Biochemist: A phenylalanine sits on a helix at this site, with a tyrosine and a histidine nearby. The target is a YpoC family protein, possibly just one domain of it, and the binder is a 72-residue miniprotein.

Target: MQLTIREGFKISPFYESDTVEIKAEQSYGERLRSVCFYYDITKECYPWKEPEAYLPPLFSVWKEAEKELMPLFRSRKTMQVTSNMIRMTALCIDALFWMNKKELIELNDLATQTDSLALKPANIKERLMFILTKPNSYHSFTQLRMLMQEIEKCYARSKLIQRK

Starting binder: VPEEQRADFNAGNVLFRAAMAVMRSGTGDTSRESARRAVEAVVAAYRGVTDDDVERLVDQVQYFAEDYYAEQ

Predicted starting complex, target first:
Amino acid sequence: MQLTIREGFKISPFYESDTVEIKAEQSYGERLRSVCFYYDITKECYPWKEPEAYLPPLFSVWKEAEKELMPLFRSRKTMQVTSNMIRMTALCIDALFWMNKKELIELNDLATQTDSLALKPANIKERLMFILTKPNSYHSFTQLRMLMQEIEKCYARSKLIQRK
Amino acid sequence: VPEEQRADFNAGNVLFRAAMAVMRSGTGDTSRESARRAVEAVVAAYRGVTDDDVERLVDQVQYFAEDYYAEQ
């Protein structure tokens, strides 16, 4: 089926065309793995309203992708990693926004948007922009791994505070 | 940097800053000693950095330097 990419999401490196072909039936995890910002674009559901339901499986999706990317980087087959790195960076951005219970409406000025979030890794602006500039770099993979760990820990702490 | 002005240690950001310093240097030096200098220069601004933290960061920065300069 075709997904229409509205102007707010038609931003390199994520989308350059007005439409993309996607599979008609996919699970939550399969969507996260294959379609950048699927829920932000379609609003099929609202993960930012219920992060406790959507973030744990998101972190599992990342861990599976990490296992696939690791041997490619270790063997320096870095030309094969770019699409997966871009998709996993979109997943990281979703995790960051949904952890803050905030909808990602558009990708314009993403560096400023992420830097304004209440819950975020240190220096998210520069670290994230480097990954998007050099997605096939081993350093970008290392940074993405560390960002995902920091987000998961930050989320776990935020849940503990909010329980009271 | 005075102790009370030091930020709390964040391994991910320290690694990022040290790797950027290596890239900015342009020297082509991929030695462990060069990676150590880059890490040590950055960690001076942070508190709570252990010797084990430094060694892990040096390994990661050296790997970055090797990867980065192999592409030049």
């Amino acid at each position: 089926m075709q997904l229409t990419i509205r102007e707010g999401f038609k931003i390199s490196p994520f989308y350059e065309s007005d439409t993309v072909e996607i599979k008609a039936e996919q699970s939550y995890g399969e969507r996260l793995r294959s379609v950048c910002f699927y829920y932000d674009i379609t609003k099929e559901c609202y993960p930012w309203k219920e992060p406790e339901a959507y973030l744990p499986p998101l972190f599992s999706v990342w861990k599976e992708a990490e296992k696939e990317l690791m041997p490619l980087f270790r063997s320096r087959k870095t030309m094969q990693v770019t699409s997966n790195m871009i998709r996993m960076t979109a997943l990281c951005i979703d995790a960051l926004f949904w952890m803050n219970k905030k909808e990602l409406i558009e990708l314009n000025d993403l560096a400023t948007q992420t830097d304004s979030l209440a819950l975020k890794p240190a220096n998210i602006k520069e670290r994230l922009m480097f990954i998007l500039t050099k997605p096939n770099s081993y350093h970008s993979f290392t940074q993405l791994r560390m960002l995902m760990q920091e987000i998961e820990k930050c989320y776990a702490r935020s849940k503990l505070i909010q329980r009271k | 940097v005075p102790e009370e002005q030091r930020a709390d240690f964040n391994a991910g950001n320290v690694l990022f800053r040290a790797a950027m310093a290596v890239m900015r240097s342009g020297t082509g030096d991929t030695s462990r000693e060069s990676a150590r200098r880059a890490v040590e220069a950055v960690v001076a601004a942070y508190r709570g950095v252990t010797d084990d933290d430094v060694e892990r960061l040096v390994d990661q920065v050296q790997y970055f330097a090797e990867d980065y300069y192999a592409e030049q």

Structural biologist: That phenylalanine is the target's Phe130, met by Phe16, Met20 and Met23 from the binder's first helix. The binder's third helix faces target Tyr138, His139 and Arg76. All structures and binding effects here are model predictions, not experimental findings. Each step is compared with the baseline, the best design so far.

Biochemist: Could Phe64Ser, in the binder's third helix, boost predicted binding?

Structural biologist: No, predicted binding drops sharply. Phe64 rests against target His139, and with serine there is no reliable pose. A small polar group probably cannot replace the ring's packing surface.

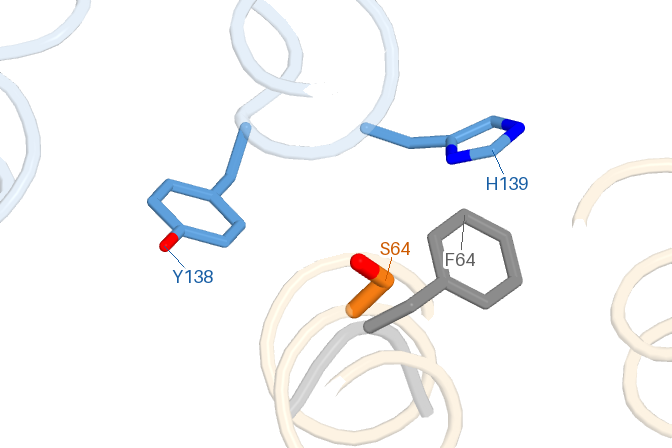
Phe64Ser overlaid on the earlier pose near Tyr138 and His139, with the old side chain gray, the new one orange and target residues blue. Here and below, any dashes link polar atoms that lie close in one sampled model; the text goes by what most predictions agree on, which may be fewer bonds.

Biochemist: Is Ala19Lys, in the first helix, expected to bind less well than the baseline?

Structural biologist: Yes, much weaker binding is expected. Ala19 lies against target His139, while the lysine variant finds no convincing placement. Burying a charge there may be too costly.

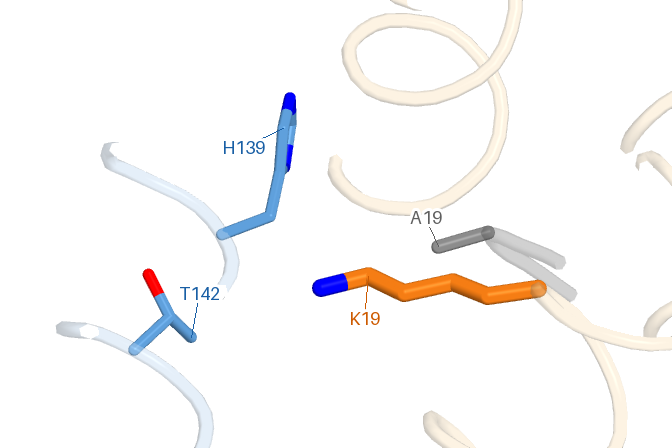
Ala19Lys beside target His139 and Thr142.

Biochemist: Is Asn13Tyr, in the same helix, predicted to hold the target more tightly?

Structural biologist: Seemingly not; its predicted grip loosens greatly. Asn13 packs against and hydrogen-bonds to Asn123 in a target loop. Tyrosine keeps the touch but loses the bond, which may explain the drop.

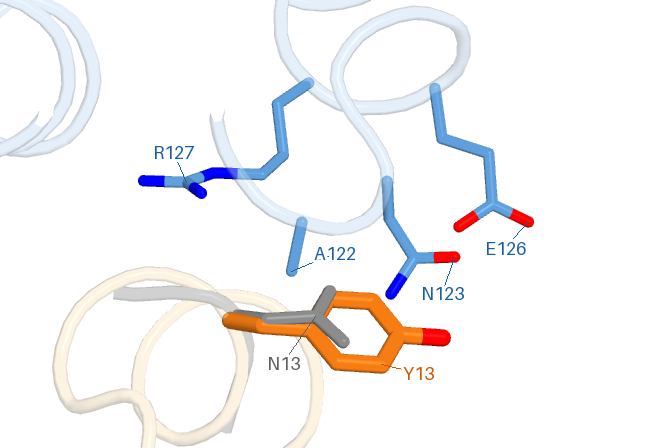
Asn13Tyr with target Ala122, Asn123, Glu126 and Arg127.

Biochemist: Could Asp67Trp, in the third helix, raise the computed affinity?

Structural biologist: No, predicted binding stays level. Aspartate forms a salt bridge with target Arg76, whereas tryptophan leans on Arg76 and Tyr138. Packing apparently compensates for the lost charge pair. Asp67 stays.

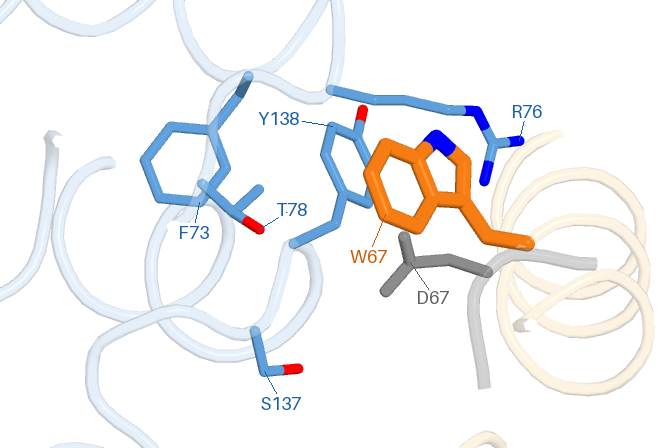
Asp67Trp near target Phe73, Arg76 and Tyr138.

Biochemist: Is weaker binding predicted for Gly12Asn, in the first helix?

Structural biologist: No, comparable binding is predicted. The glycine backbone hydrogen-bonds to target Gln143; asparagine instead touches Met146, and the binder sits differently. With the pose changed, this says little about room for a side chain in the original arrangement. Gly12 stays.

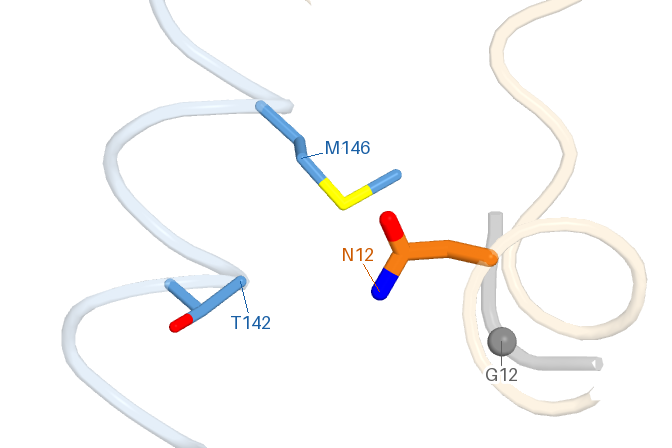
Gly12Asn near target Thr142 and Met146, with the old binder overlaid on the new pose.

Biochemist: Does Tyr63Val, in the third helix, tighten the modelled hold?

Structural biologist: No, the modelled hold is far looser. Binder Tyr63 packs against target Tyr138, and valine leaves the pose uncertain. It may be too short, and its branching near the backbone suits helices poorly.

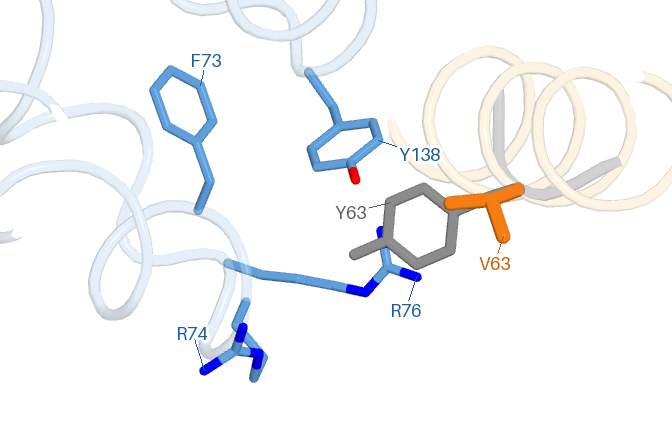
Tyr63Val overlaid on the earlier pose near target Arg76 and Tyr138.

Biochemist: Could Tyr63Phe strengthen predicted binding?

Structural biologist: No, it is predicted to stay about level. Phenylalanine meets target Tyr138 as tyrosine does, suggesting the hydroxyl contributes little. The baseline is unchanged.

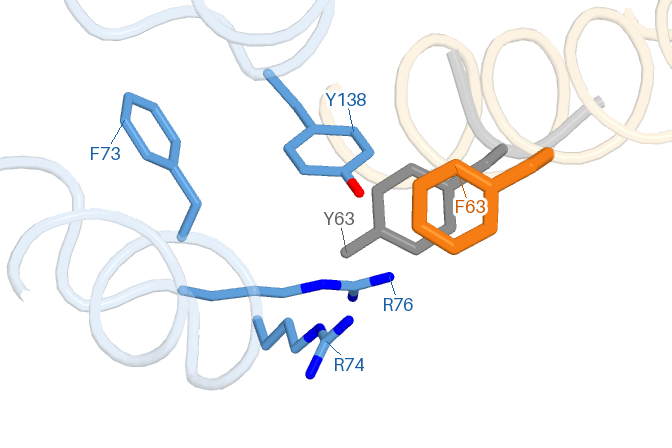
Tyr63Phe beside target Phe73, Arg76 and Tyr138.

Biochemist: Would Tyr63Arg be expected to bind less well?

Structural biologist: Yes, far weaker binding is expected. The ring that meets target Tyr138 is gone, and no dependable pose emerges. A positive charge near target Arg76 may be unwelcome.

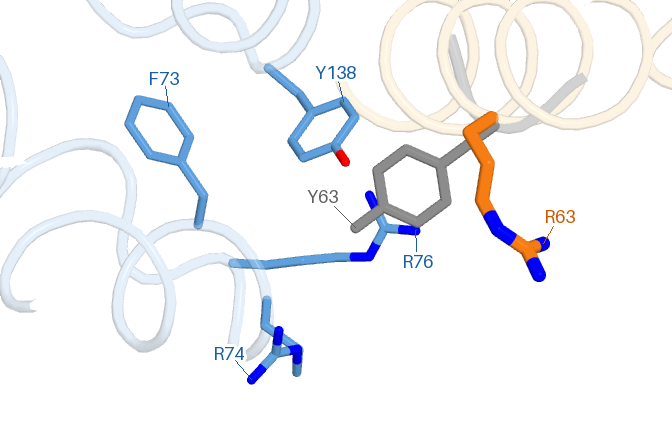
Tyr63Arg overlaid on the earlier pose near target Arg74, Arg76 and Tyr138.

Biochemist: Is Phe16Leu, in the first helix, predicted to grip more firmly?

Structural biologist: Seemingly not; the computed grip is much weaker. Phe16 nestles among target Glu126, Arg127, Phe130 and Gln143, and the leucine variant cannot be placed with confidence. Leucine is hydrophobic too, so the ring's flat shape probably matters.

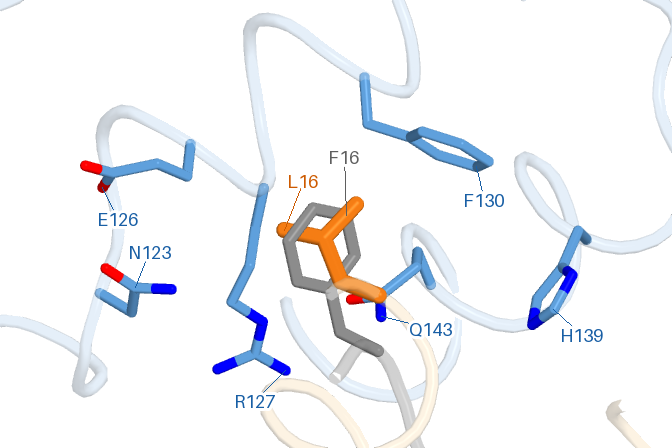
Phe16Leu among target Glu126, Arg127, Phe130 and Gln143.

Biochemist: Could Phe16Val improve modelled binding?

Structural biologist: No, predicted binding falls steeply, again without a trustworthy pose. Valine is smaller still and presumably cannot span the gap from target Glu126 to Gln143 as the ring does.

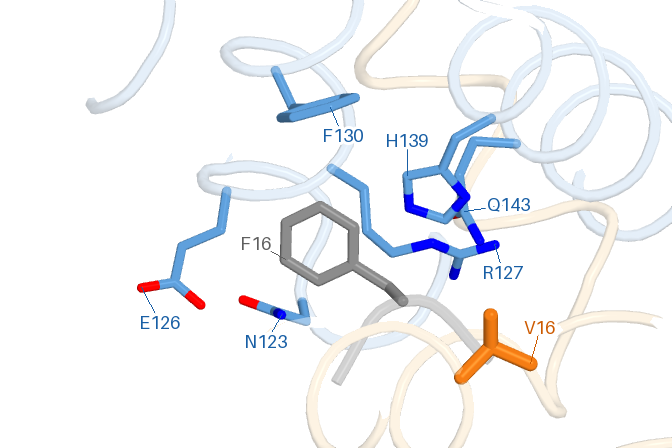
Phe16Val overlaid on the earlier pose among target Glu126, Arg127, Phe130 and Gln143.

Biochemist: Is weaker binding expected with Asn13Gly?

Structural biologist: Yes, much weaker binding is predicted, and the pose is unresolved. Glycine has no side chain to bond with target Asn123, and its flexibility may also unsettle the binder's helix.

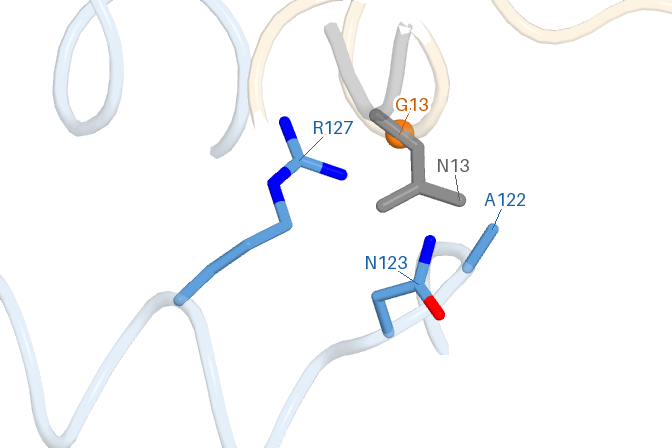
Asn13Gly near target Ala122, Asn123 and Arg127.

Biochemist: Is Tyr63Leu predicted to hold on more tightly?

Structural biologist: Seemingly yes, the predicted grip is firmer. Yet leucine only grazes target Arg76 and Tyr138, where tyrosine packed against Tyr138, and binder Ala19 loses its packing on target His139. The contacts do not explain the gain. Leucine is nonpolar, longer than valine and comfortable in helices, which might help. This becomes the baseline.

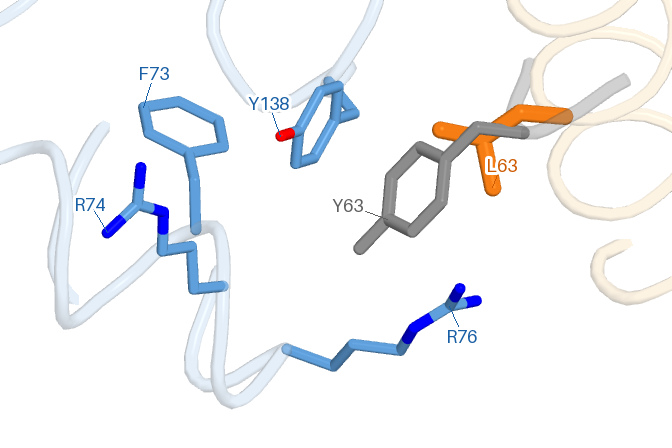
Tyr63Leu near target Phe73, Arg76 and Tyr138.

Biochemist: On that baseline, could Asn13Asp boost the computed affinity?

Structural biologist: No, predicted affinity falls. Asn13 here touches target Ala122 and Asn123 and hydrogen-bonds to the latter. Aspartate keeps the bond and the Ala122 contact but stops packing on Asn123. Elsewhere, binder Asn10 gains a hydrogen bond to target Glu150, and binder Leu15 meets target Met146. The loss despite those additions suggests that a negative charge is unsuitable, perhaps because target Glu126 is nearby. Asn13 stays.

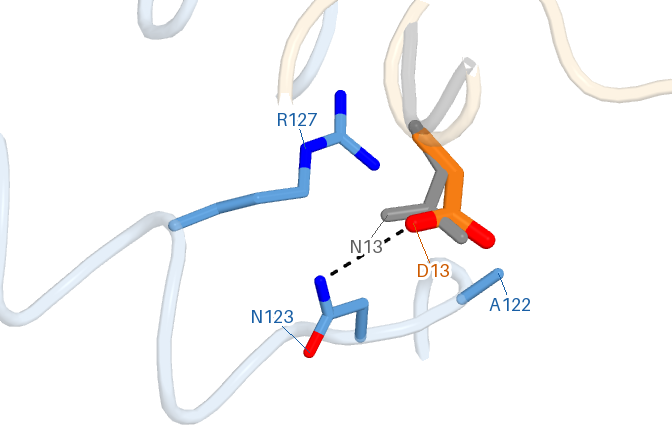
Asn13Asp beside target Ala122, Asn123 and Arg127.

Biochemist: Would Asn13His be expected to bind less well?

Structural biologist: Yes, far weaker binding is expected. Asparagine's contacts with target Ala122 and Asn123 give way to an uncertain pose. Histidine can form hydrogen bonds, but its ring, like tyrosine's, may fit poorly against this loop.

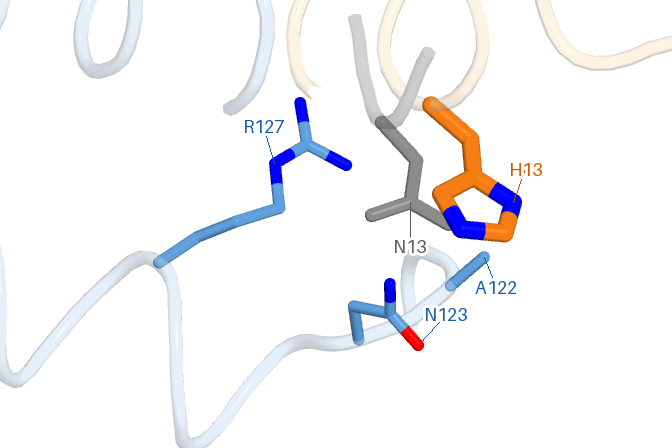
Asn13His near target Ala122, Asn123 and Arg127.

Biochemist: Does Phe16Tyr give a tighter predicted hold?

Structural biologist: Seemingly yes, the modelled hold tightens. Tyrosine keeps the packing against target Glu126, Arg127 and Phe130, though not Gln143, and binder Asn10 gains a hydrogen bond to target Glu150. The hydroxyl may suit these polar surroundings, but it shows no hydrogen bond to the target, so the cause is uncertain. Tyr16 joins Leu63 in the baseline.

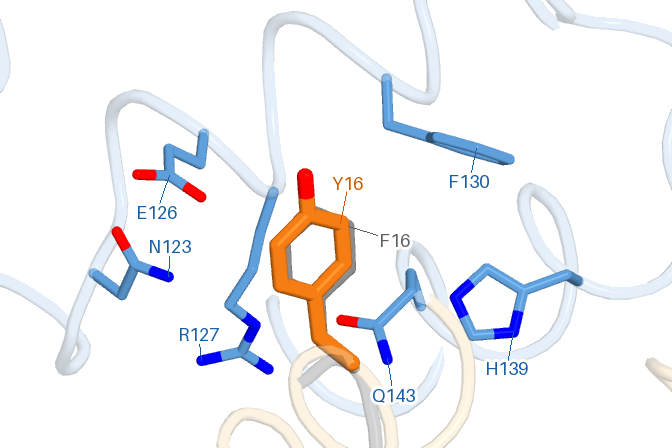
Phe16Tyr among target Glu126, Arg127, Phe130 and Gln143.

Biochemist: Could Tyr16Leu now enhance modelled binding?

Structural biologist: No, predicted binding is greatly reduced. Without the ring against target Glu126, Arg127 and Phe130, there is no credible pose. Leucine fares poorly in both backgrounds, which points to a need for an aromatic side chain. Tyr16 stays.

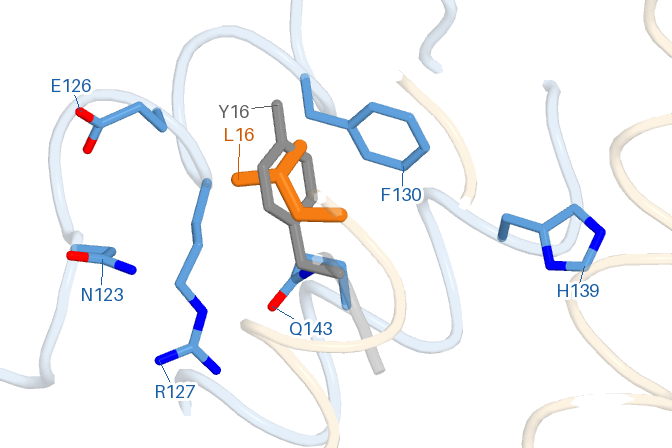
Tyr16Leu among target Glu126, Arg127 and Phe130.

Biochemist: Is Ala19Met predicted to bind less well than the baseline?

Structural biologist: No, better binding is predicted. Alanine now only brushes target His139, while methionine reaches Phe130, His139 and Gln143. It probably fills spare space without bringing lysine's charge.

Neighboring contacts shift too. Binder Gln60 gains a hydrogen bond to target Tyr138. Target His139 loses binder Leu15, but gains packing from Leu63 and a hydrogen bond from Asp67, which gives up its salt bridge with target Arg76. Met19 enters the baseline.

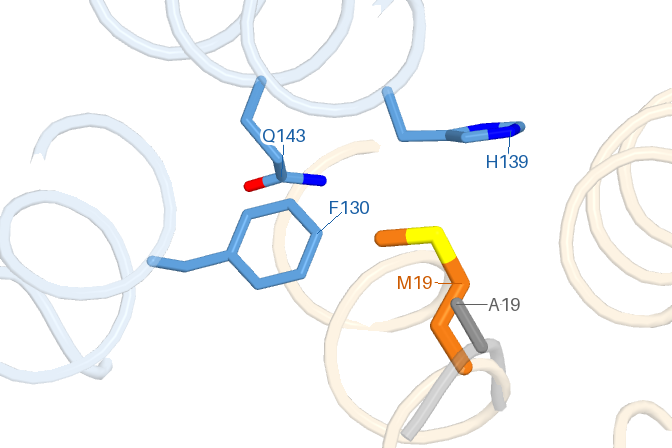
Ala19Met with target Phe130, His139 and Gln143.

Biochemist: Is Asn13Ser expected to hold the target more tightly?

Structural biologist: Seemingly not; its predicted grip stays similar. Serine loses asparagine's packing against target Ala122 and Asn123 but retains the hydrogen bond to Asn123. A small, neutral bonding partner appears sufficient. The baseline keeps Asn13.

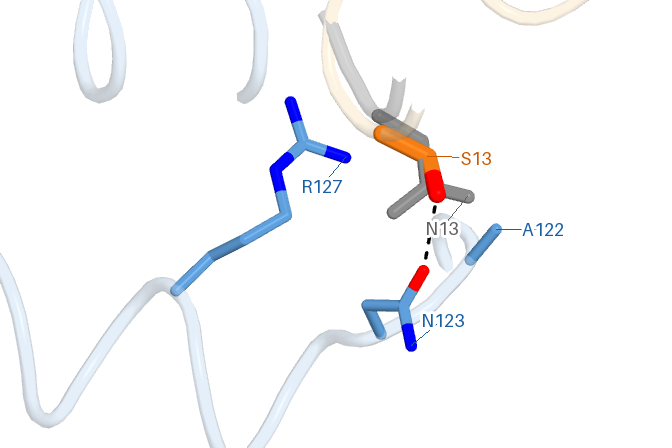
Asn13Ser beside target Ala122, Asn123 and Arg127.

Biochemist: Which design comes out best overall?

Structural biologist: The one carrying Phe16Tyr + Ala19Met + Tyr63Leu. It is predicted to bind far better than the starting design, and its interface is modelled with confidence.

Final binder: VPEEQRADFNAGNVLYRAMMAVMRSGTGDTSRESARRAVEAVVAAYRGVTDDDVERLVDQVQLFAEDYYAEQ

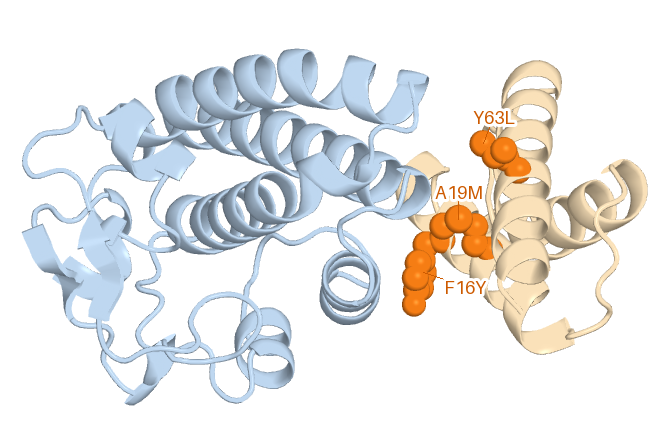
The whole final complex, with the target pale blue, the binder pale orange and the side chains of Phe16Tyr + Ala19Met + Tyr63Leu as orange spheres.

Biochemist: So what does this target want from a binder?

Structural biologist: The predictions favor aromatic and nonpolar packing around target Phe130 and His139. Binder position 16 calls for an aromatic ring, preferably tyrosine, against target Glu126, Arg127 and Phe130. Position 19 does best with methionine, long and uncharged. Phe64 is worth keeping, though serine is its only comparison. Position 63, beside target Tyr138, prefers leucine and tolerates phenylalanine or tyrosine. Position 13 needs a small, neutral side chain that hydrogen-bonds to target Asn123, either asparagine or serine.

Positions 12 and 67 seem more forgiving, on the evidence of one swap each. Binder Asn10, Leu15, Met20 and Gln60 also touch the target, and Glu71 forms a salt bridge with target Lys134, but no swap tests their importance.

The predictions argue against leucine or valine at 16, lysine at 19, valine or arginine at 63, serine at 64, and glycine, rings or a negative charge at 13.